Reshaping a nanobody against a bacterial response regulator

An aspartate on a strand, with hydrophobic side chains nearby, marks the binding site on this target, a response regulator from Pseudomonadota. All structures and binding effects described here are predicted by computation, not measured in a laboratory.

Target sequence: MRVLLVDDDPFVRRVIAQELLSDLRIQLEGQAGTLREGRRLLMQHEFDVLMVDIRLGDGSGFELIEEAKKHRSAAE

Starting nanobody: EVQLQASGGGLVQAGGSLRLSCAASGRYFKYMDIAWFRQAPGKEREFVTAIYALPGSTSYTDSVKGRFTISRDNAKNTVYLEMNSLKPEDTAVYYCATPKRVVLGPSISIGDYAYWGQGTQVTVSS

Predicted complex (target, then binder):
Amino acid sequence: MRVLLVDDDPFVRRVIAQELLSDLRIQLEGQAGTLREGRRLLMQHEFDVLMVDIRLGDGSGFELIEEAKKHRSAAE
Amino acid sequence: EVQLQASGGGLVQAGGSLRLSCAASGRYFKYMDIAWFRQAPGKEREFVTAIYALPGSTSYTDSVKGRFTISRDNAKNTVYLEMNSLKPEDTAVYYCATPKRVVLGPSISIGDYAYWGQGTQVTVSS
């Protein structure tokens, strides 16, 4: 299961990444700390799960969810 | 900023009904998953029910299925919990909460509801 993780706190992001990687079924395809970087991940990687903090320093994680849904019109 | 306010608690006789409200702030209410938890004296906080924005489904713990109904009103930025056929075992402080992160795709179990409303007391007398 390929995961993209977007969270603006590097310590929280590290903890979450380690918890995700403890499950051998999970592949962490990318991490980002901002909405802008998150958008780049959406274009650069195929993924099954997007996890995004609802508050990011440069905008709302909800915006990234909306964009991911459009990008995945065939992928969900 | 995410802010939640739970209200509508009170004292009711067994078999009675009550409706709780969770008012949420912010322009992204339509994407917010909102869950109700409860905590009885001397017990850990437990999941009761949730309404999910994506895809708009609901979930209930077994002990409340058929008795409780969760719904949302996007015009009022409010989630409702209608509680019917109340039992003394439903006595608890009820909290509404929303996750810190939004997840698109298959569920991954990292439970962190980070934004919590103040609790509202529900007391069901015999």

Numbering is sequential along each chain, not by an antibody scheme. At the start, the binder's CDR3 loop makes backbone hydrogen bonds to target Leu50, Val52 and Ile54, and its Arg101 forms a salt bridge with that aspartate, Asp7. CDR1 rests against target Phe62. Each candidate carries substitutions in the template, meaning the best binder so far.

1. Is the V103R, I110L candidate worth pursuing for binding? Yes, it is predicted to bind better. Binder Val103 rests on target Met51, whereas Arg103 only grazes target Val49, Leu50 and Ile65. Binder position 110 loses its contact with target Leu20. These sparser contacts do not explain the gain. Both substitutions enter the template.

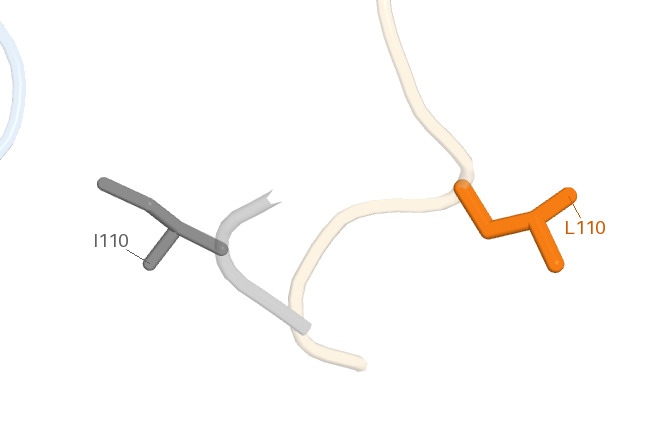
I110L, with the old binder laid onto the new pose, the old side chain gray and the new orange; target residues, blue in other close-ups, are too distant to draw. Dashes in these pictures mark polar contacts in a single prediction; only those that persist from model to model count as bonds in the text.

2. Is it true that P106F would leave binding unaffected? No, predicted binding drops sharply. Binder Pro106 sits against target Met1 and Val49, and with phenylalanine the binder cannot be placed reliably. Proline's compact, rigid ring may help shape the loop. The template keeps it.

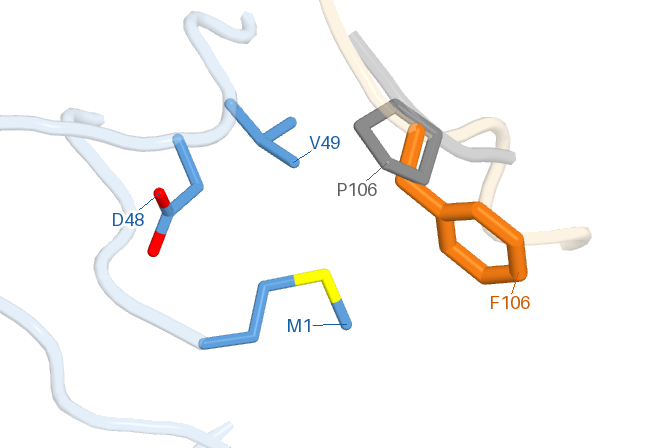
P106F with target Met1, Asp48 and Val49.

3. The R101H, G111I candidate is a better binder than the template: agree or disagree? Agree, its computed binding is better. Binder His101 replaces the salt bridge to target Asp7 with a hydrogen bond, and trades target Ile16 for Met51 while keeping Val52 and Asp53. Binder position 111 makes no lasting contact either way, but Arg103 now meets target Val49 and binder Ile108 reaches target Met51. The loop may fit more snugly, though neither substitution can take sole credit. Both are kept.

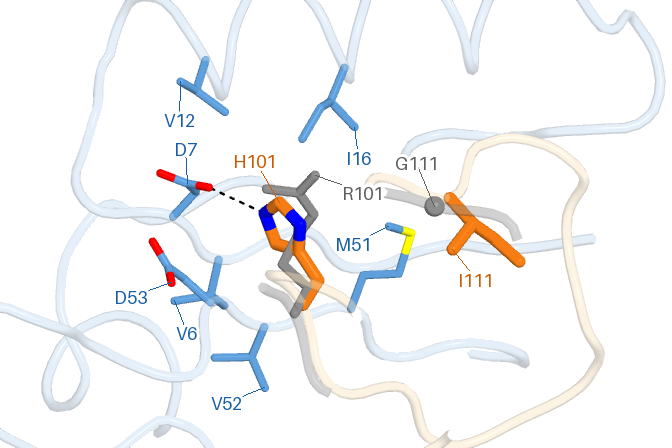
R101H and G111I with target Asp7, Ile16, Met51, Val52 and Asp53.

4. If I order the Y31V, L104E candidate, should I expect better or worse binding than the template's? Much worse, by prediction, with no dependable bound arrangement. Binder Tyr31 covers target Phe62 and Ile65 and hydrogen-bonds to Glu66, while binder Leu104 lies against target Ala68 and Arg72. Shrinking the ring or putting a charge in leucine's place could each disrupt this packing. Neither substitution is kept.

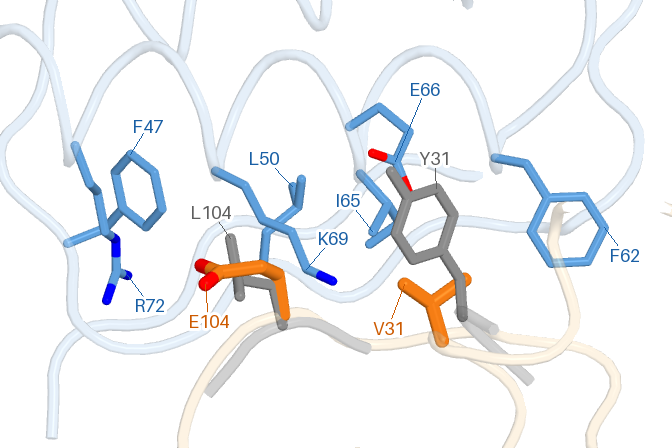
Y31V and L104E with target Leu50, Phe62, Ile65, Glu66 and Arg72.

5. A quick check on Y31N with P99W: gain, loss or wash? A large predicted loss, leaving no trustworthy model of the complex. Asparagine lacks the ring that binder Tyr31 lays on the target helix, and tryptophan may crowd the spot where binder Pro99 just brushes target Ile54. The template stands.

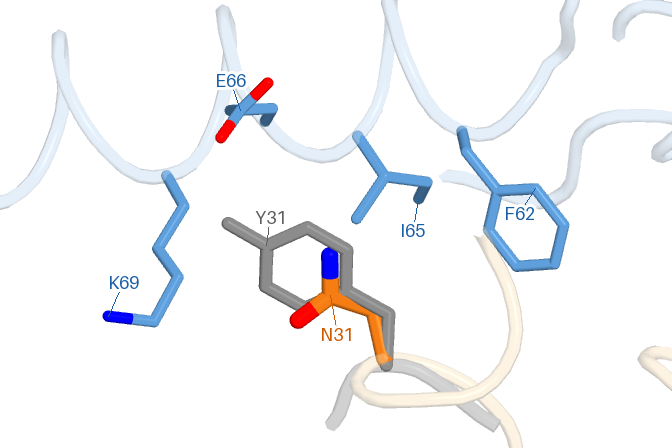
Y31N laid onto the earlier design's pose, with target Phe62, Ile65, Glu66 and Lys69.

6. Is S109G with D112E worth pursuing? Yes, modelled binding improves. Neither binder position holds a steady contact with the target before or after, so the contacts offer no explanation. Both substitutions join the template.

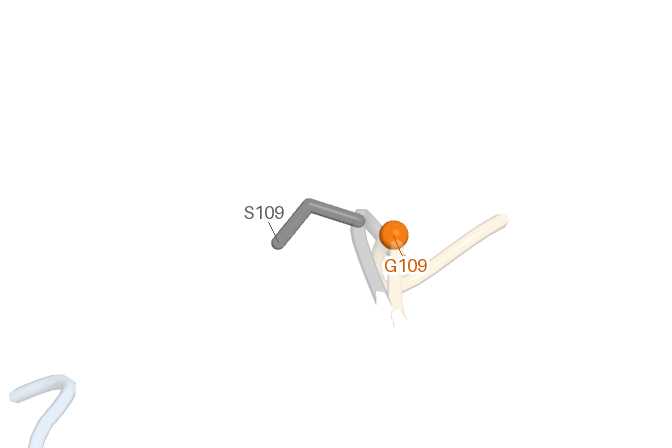
S109G, with no target residue near enough to draw.

7. Would M32V with K100H leave binding unchanged? No, it is predicted to fall steeply. Binder Lys100 forms salt bridges with target Asp7 and Asp53 and a backbone hydrogen bond with Ile54; histidine manages only a hydrogen bond to Asp7. Binder position 32 leaves target Phe62, and binder Tyr31 loses target Ile65 and Glu66. Both charge pairing and helix packing seem to suffer, and the candidate is dropped.

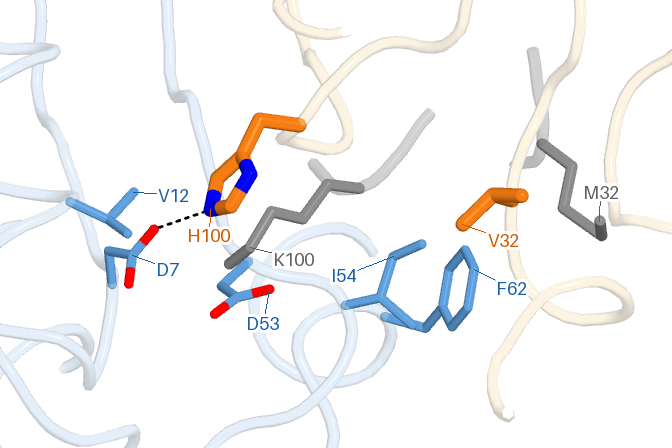
K100H and M32V with target Asp7, Asp53, Ile54 and Phe62.

8. The L110A candidate outdoes the template: agree or disagree? Disagree, predicted binding is about equal. In the current template, binder Leu110 touches target Glu19 and Leu20. Alanine gives up both contacts, which suggests they contribute little. Leucine stays.

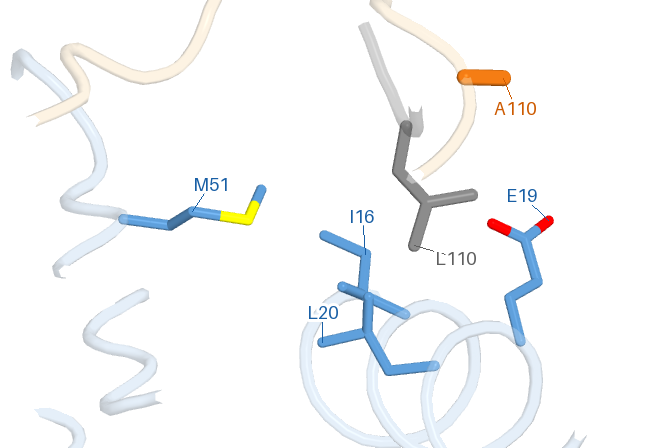
L110A with target Ile16, Glu19, Leu20 and Met51.

9. Before I order M32V with R103V, does it bind better or worse than the template? Far worse, in the computation. Binder Val32 still touches target Phe62, and binder position 103 shifts from target Val49 to Met51. Elsewhere, binder Leu54, Val102 and Ile108 lose their packing on target Lys69, Val52 and Leu20, respectively. The interface appears to loosen broadly, and neither substitution is retained.

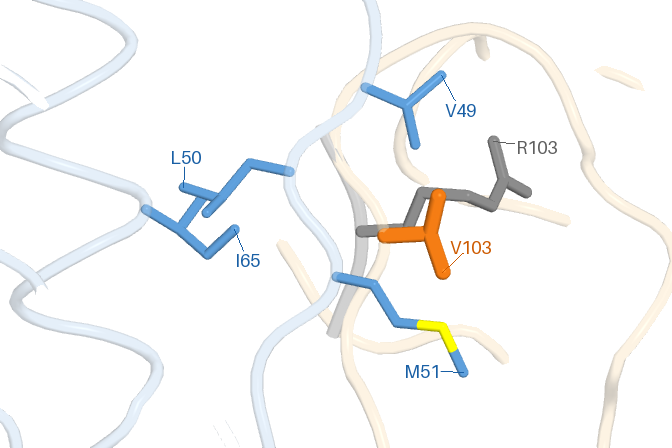
R103V with target Val49, Leu50, Met51 and Ile65.

10. Is H101R with R103V a gain, a loss or a wash? A predicted loss. Binder Arg101 regains its salt bridge to target Asp7, but binder Val103 only skims the target strand around Val49, and binder Tyr31 loses its hydrogen bond to target Glu66. A restored salt bridge is apparently no guarantee of improvement. The template keeps His101 and Arg103.

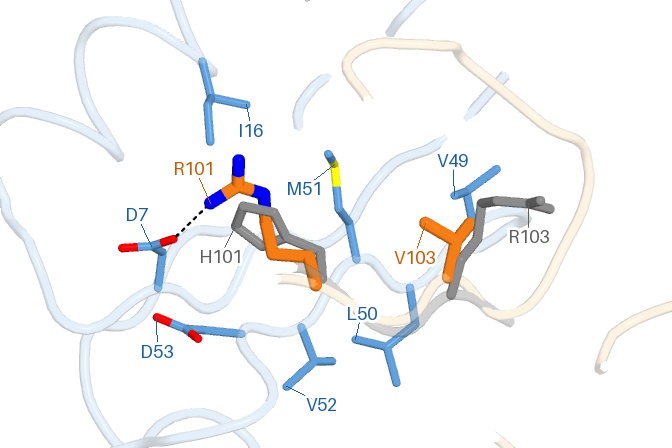
H101R and R103V with target Asp7, Ile16, Val49, Met51 and Asp53.

11. Is K100N worth taking further? No, it is expected to bind far worse. Binder Asn100 keeps the backbone hydrogen bond to target Ile54 but loses the salt bridges to target Asp7 and Asp53. With nothing else substituted, this points to lysine's positive charge and long reach as a match for those aspartates. Lysine stays.

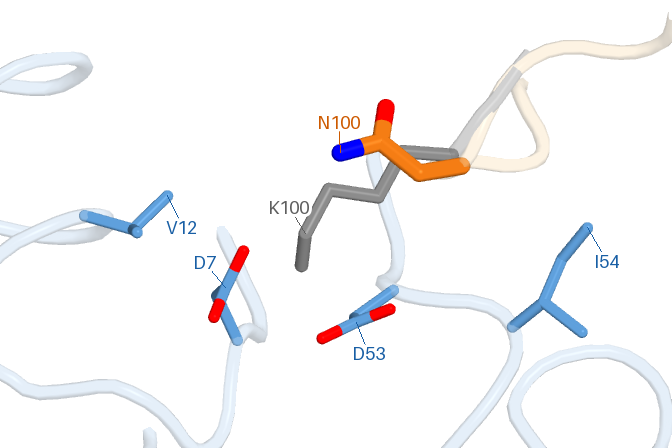
K100N with target Asp7, Val12, Asp53 and Ile54.

12. Is it true that Y31N with V102P makes no difference? No, computed binding falls heavily, and the binder's placement becomes uncertain. Binder Val102 hydrogen-bonds through its backbone to target Val52 and nestles among Ile54, Phe62 and Ile65. Proline has no backbone NH and may break that pairing, though losing the binder's Tyr31 ring could also be responsible. The template is unchanged.

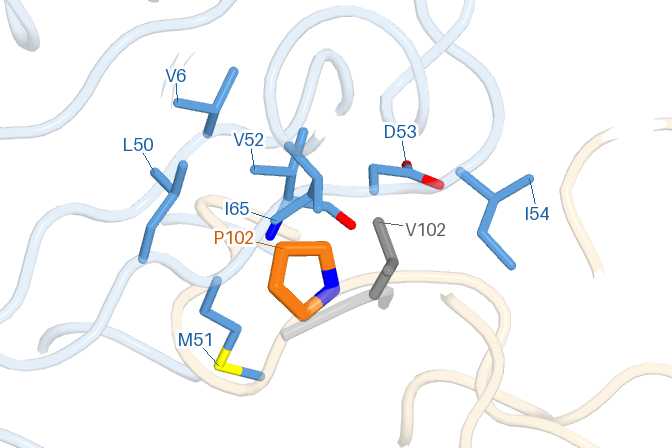
V102P laid onto the earlier design's pose, with target Val52, Ile54 and Ile65.

13. S107V makes a better binder than the template: agree or disagree? Agree, predicted binding rises. Neither serine nor valine here keeps in contact with the target. Binder Val102 picks up target Gly61 while binder Leu110 lets go of target Leu20, so the effect may be indirect, through loop shape. Val107 is carried forward.

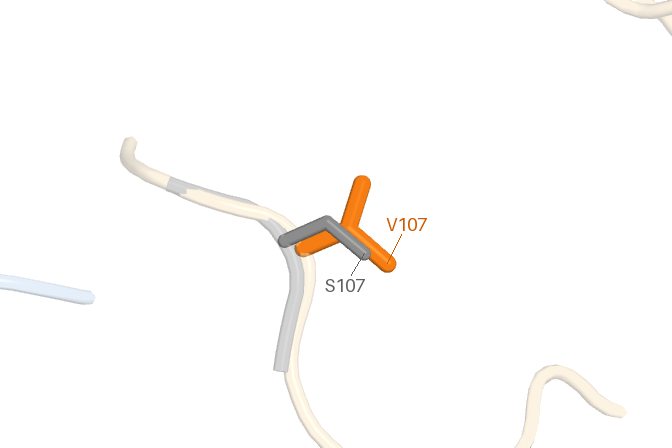
S107V, with no target residue close enough to show.

14. Suppose I order R103W with L104Y: will it bind better or worse than the template? Much worse, the prediction says. Both positions keep their contacts, with binder Trp103 adding target Met51 and binder Tyr104 adding target Phe47. However, binder Tyr31 and Leu54 lose target Lys69, and binder Val2 loses target Ile54. The bulky rings may push other parts of the binder away. Neither is adopted.

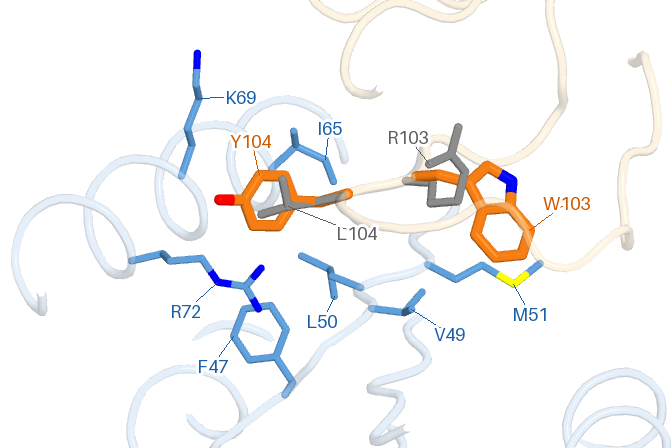
R103W and L104Y with target Phe47, Val49, Met51, Lys69 and Arg72.

15. A quick check on K100M with L104V: gain, loss or wash? A loss in modelled binding. The backbone hydrogen bonds survive, but uncharged binder Met100 cannot form salt bridges with target Asp7 and Asp53. The shorter binder Val104 touches target Ile65 instead of Ala68, Lys69 and Arg72. Either could account for the drop, and the template stands.

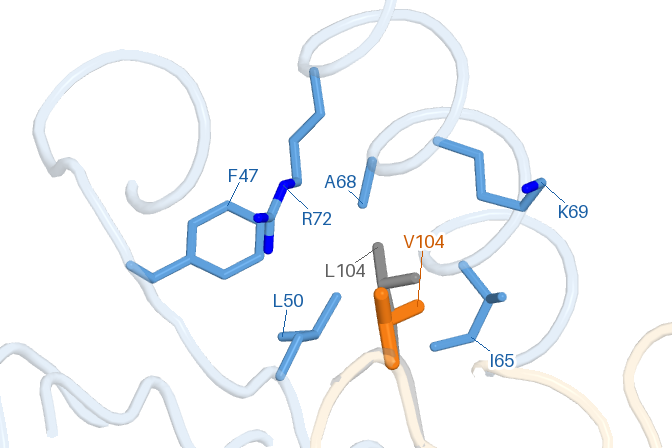
L104V with target Leu50, Ile65, Ala68, Lys69 and Arg72.

16. Is K100Q with G105E worth pursuing? No, its predicted binding is far weaker. Where glycine only grazes target Asp48 and Val49, binder Glu105 gains a salt bridge to target Arg72. Yet binder Gln100 forfeits those to target Asp7 and Asp53, and binder Tyr31 loses its hydrogen bond to target Glu66. The new charge pair seems not to compensate, and the candidate is set aside.

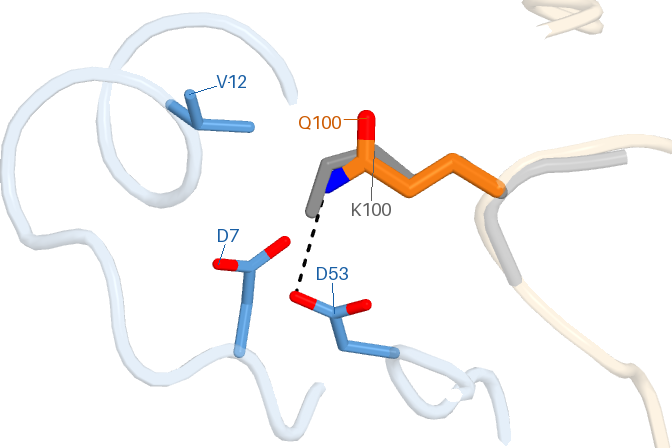
K100Q with target Asp7, Val12 and Asp53.

17. Would L104R with Y115I leave binding as it is? No, a large drop is predicted, with no reliable bound structure. Arginine brings positive charge to where binder Leu104 meets target Lys69 and Arg72, so repulsion is plausible. Isoleucine also removes the ring that binder Tyr115 rests on target Ile54. Neither substitution is kept.

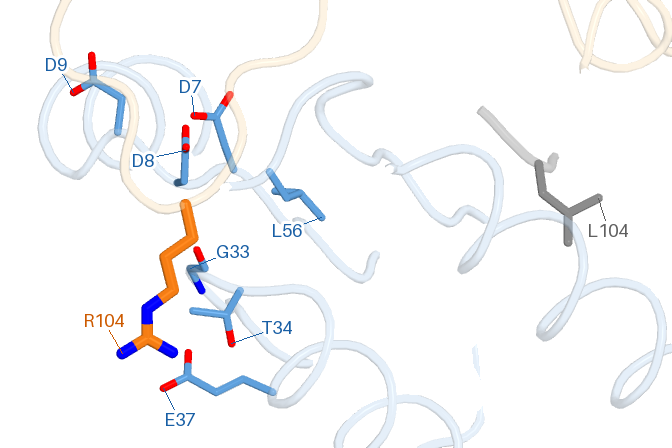
L104R laid onto the earlier design's pose, with target Asp7, Asp8, Asp9 and Glu37.

The best design overall is candidate 13, predicted to bind far better than the start, with a confidently modelled interface. It carries R101H, V103R, S107V, S109G, I110L, G111I and D112E.

Final sequence: EVQLQASGGGLVQAGGSLRLSCAASGRYFKYMDIAWFRQAPGKEREFVTAIYALPGSTSYTDSVKGRFTISRDNAKNTVYLEMNSLKPEDTAVYYCATPKHVRLGPVIGLIEYAYWGQGTQVTVSS

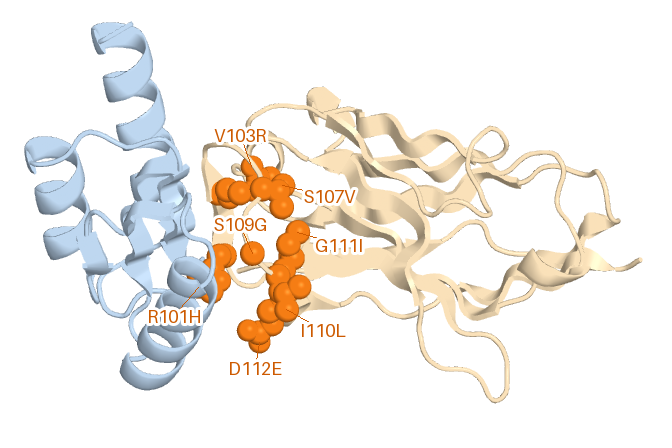
The final complex, with the target pale blue, the binder pale orange and side chains that differ from the start as orange spheres.

What does this target want from a binder? The predictions favor a CDR3 whose backbone at positions 100, 102 and 104 pairs with target Ile54, Val52 and Leu50. Its side chains are a lysine at 100 for target Asp7 and Asp53, a compact valine at 102 for the hydrophobic patch around target Phe62, and a leucine at 104 against the target helix. Binder Tyr31 and Met32 cover that helix too, while Pro106 and Ile108 supply hydrophobic contact around target Met1. Single substitutions support Lys100 and Pro106; the case for the others rests on paired substitutions or contacts alone.

The predictions also favor His101 with Arg103 in the binder, and leave room for tuning at 107 and 109 to 112, where direct contact is sparse. They disfavor removing the charge at 100 or putting a large aromatic ring at 106. Judging from paired substitutions, they also argue against smaller residues at 31 or 32, proline at 102, and a charged, aromatic or shorter side chain at 104.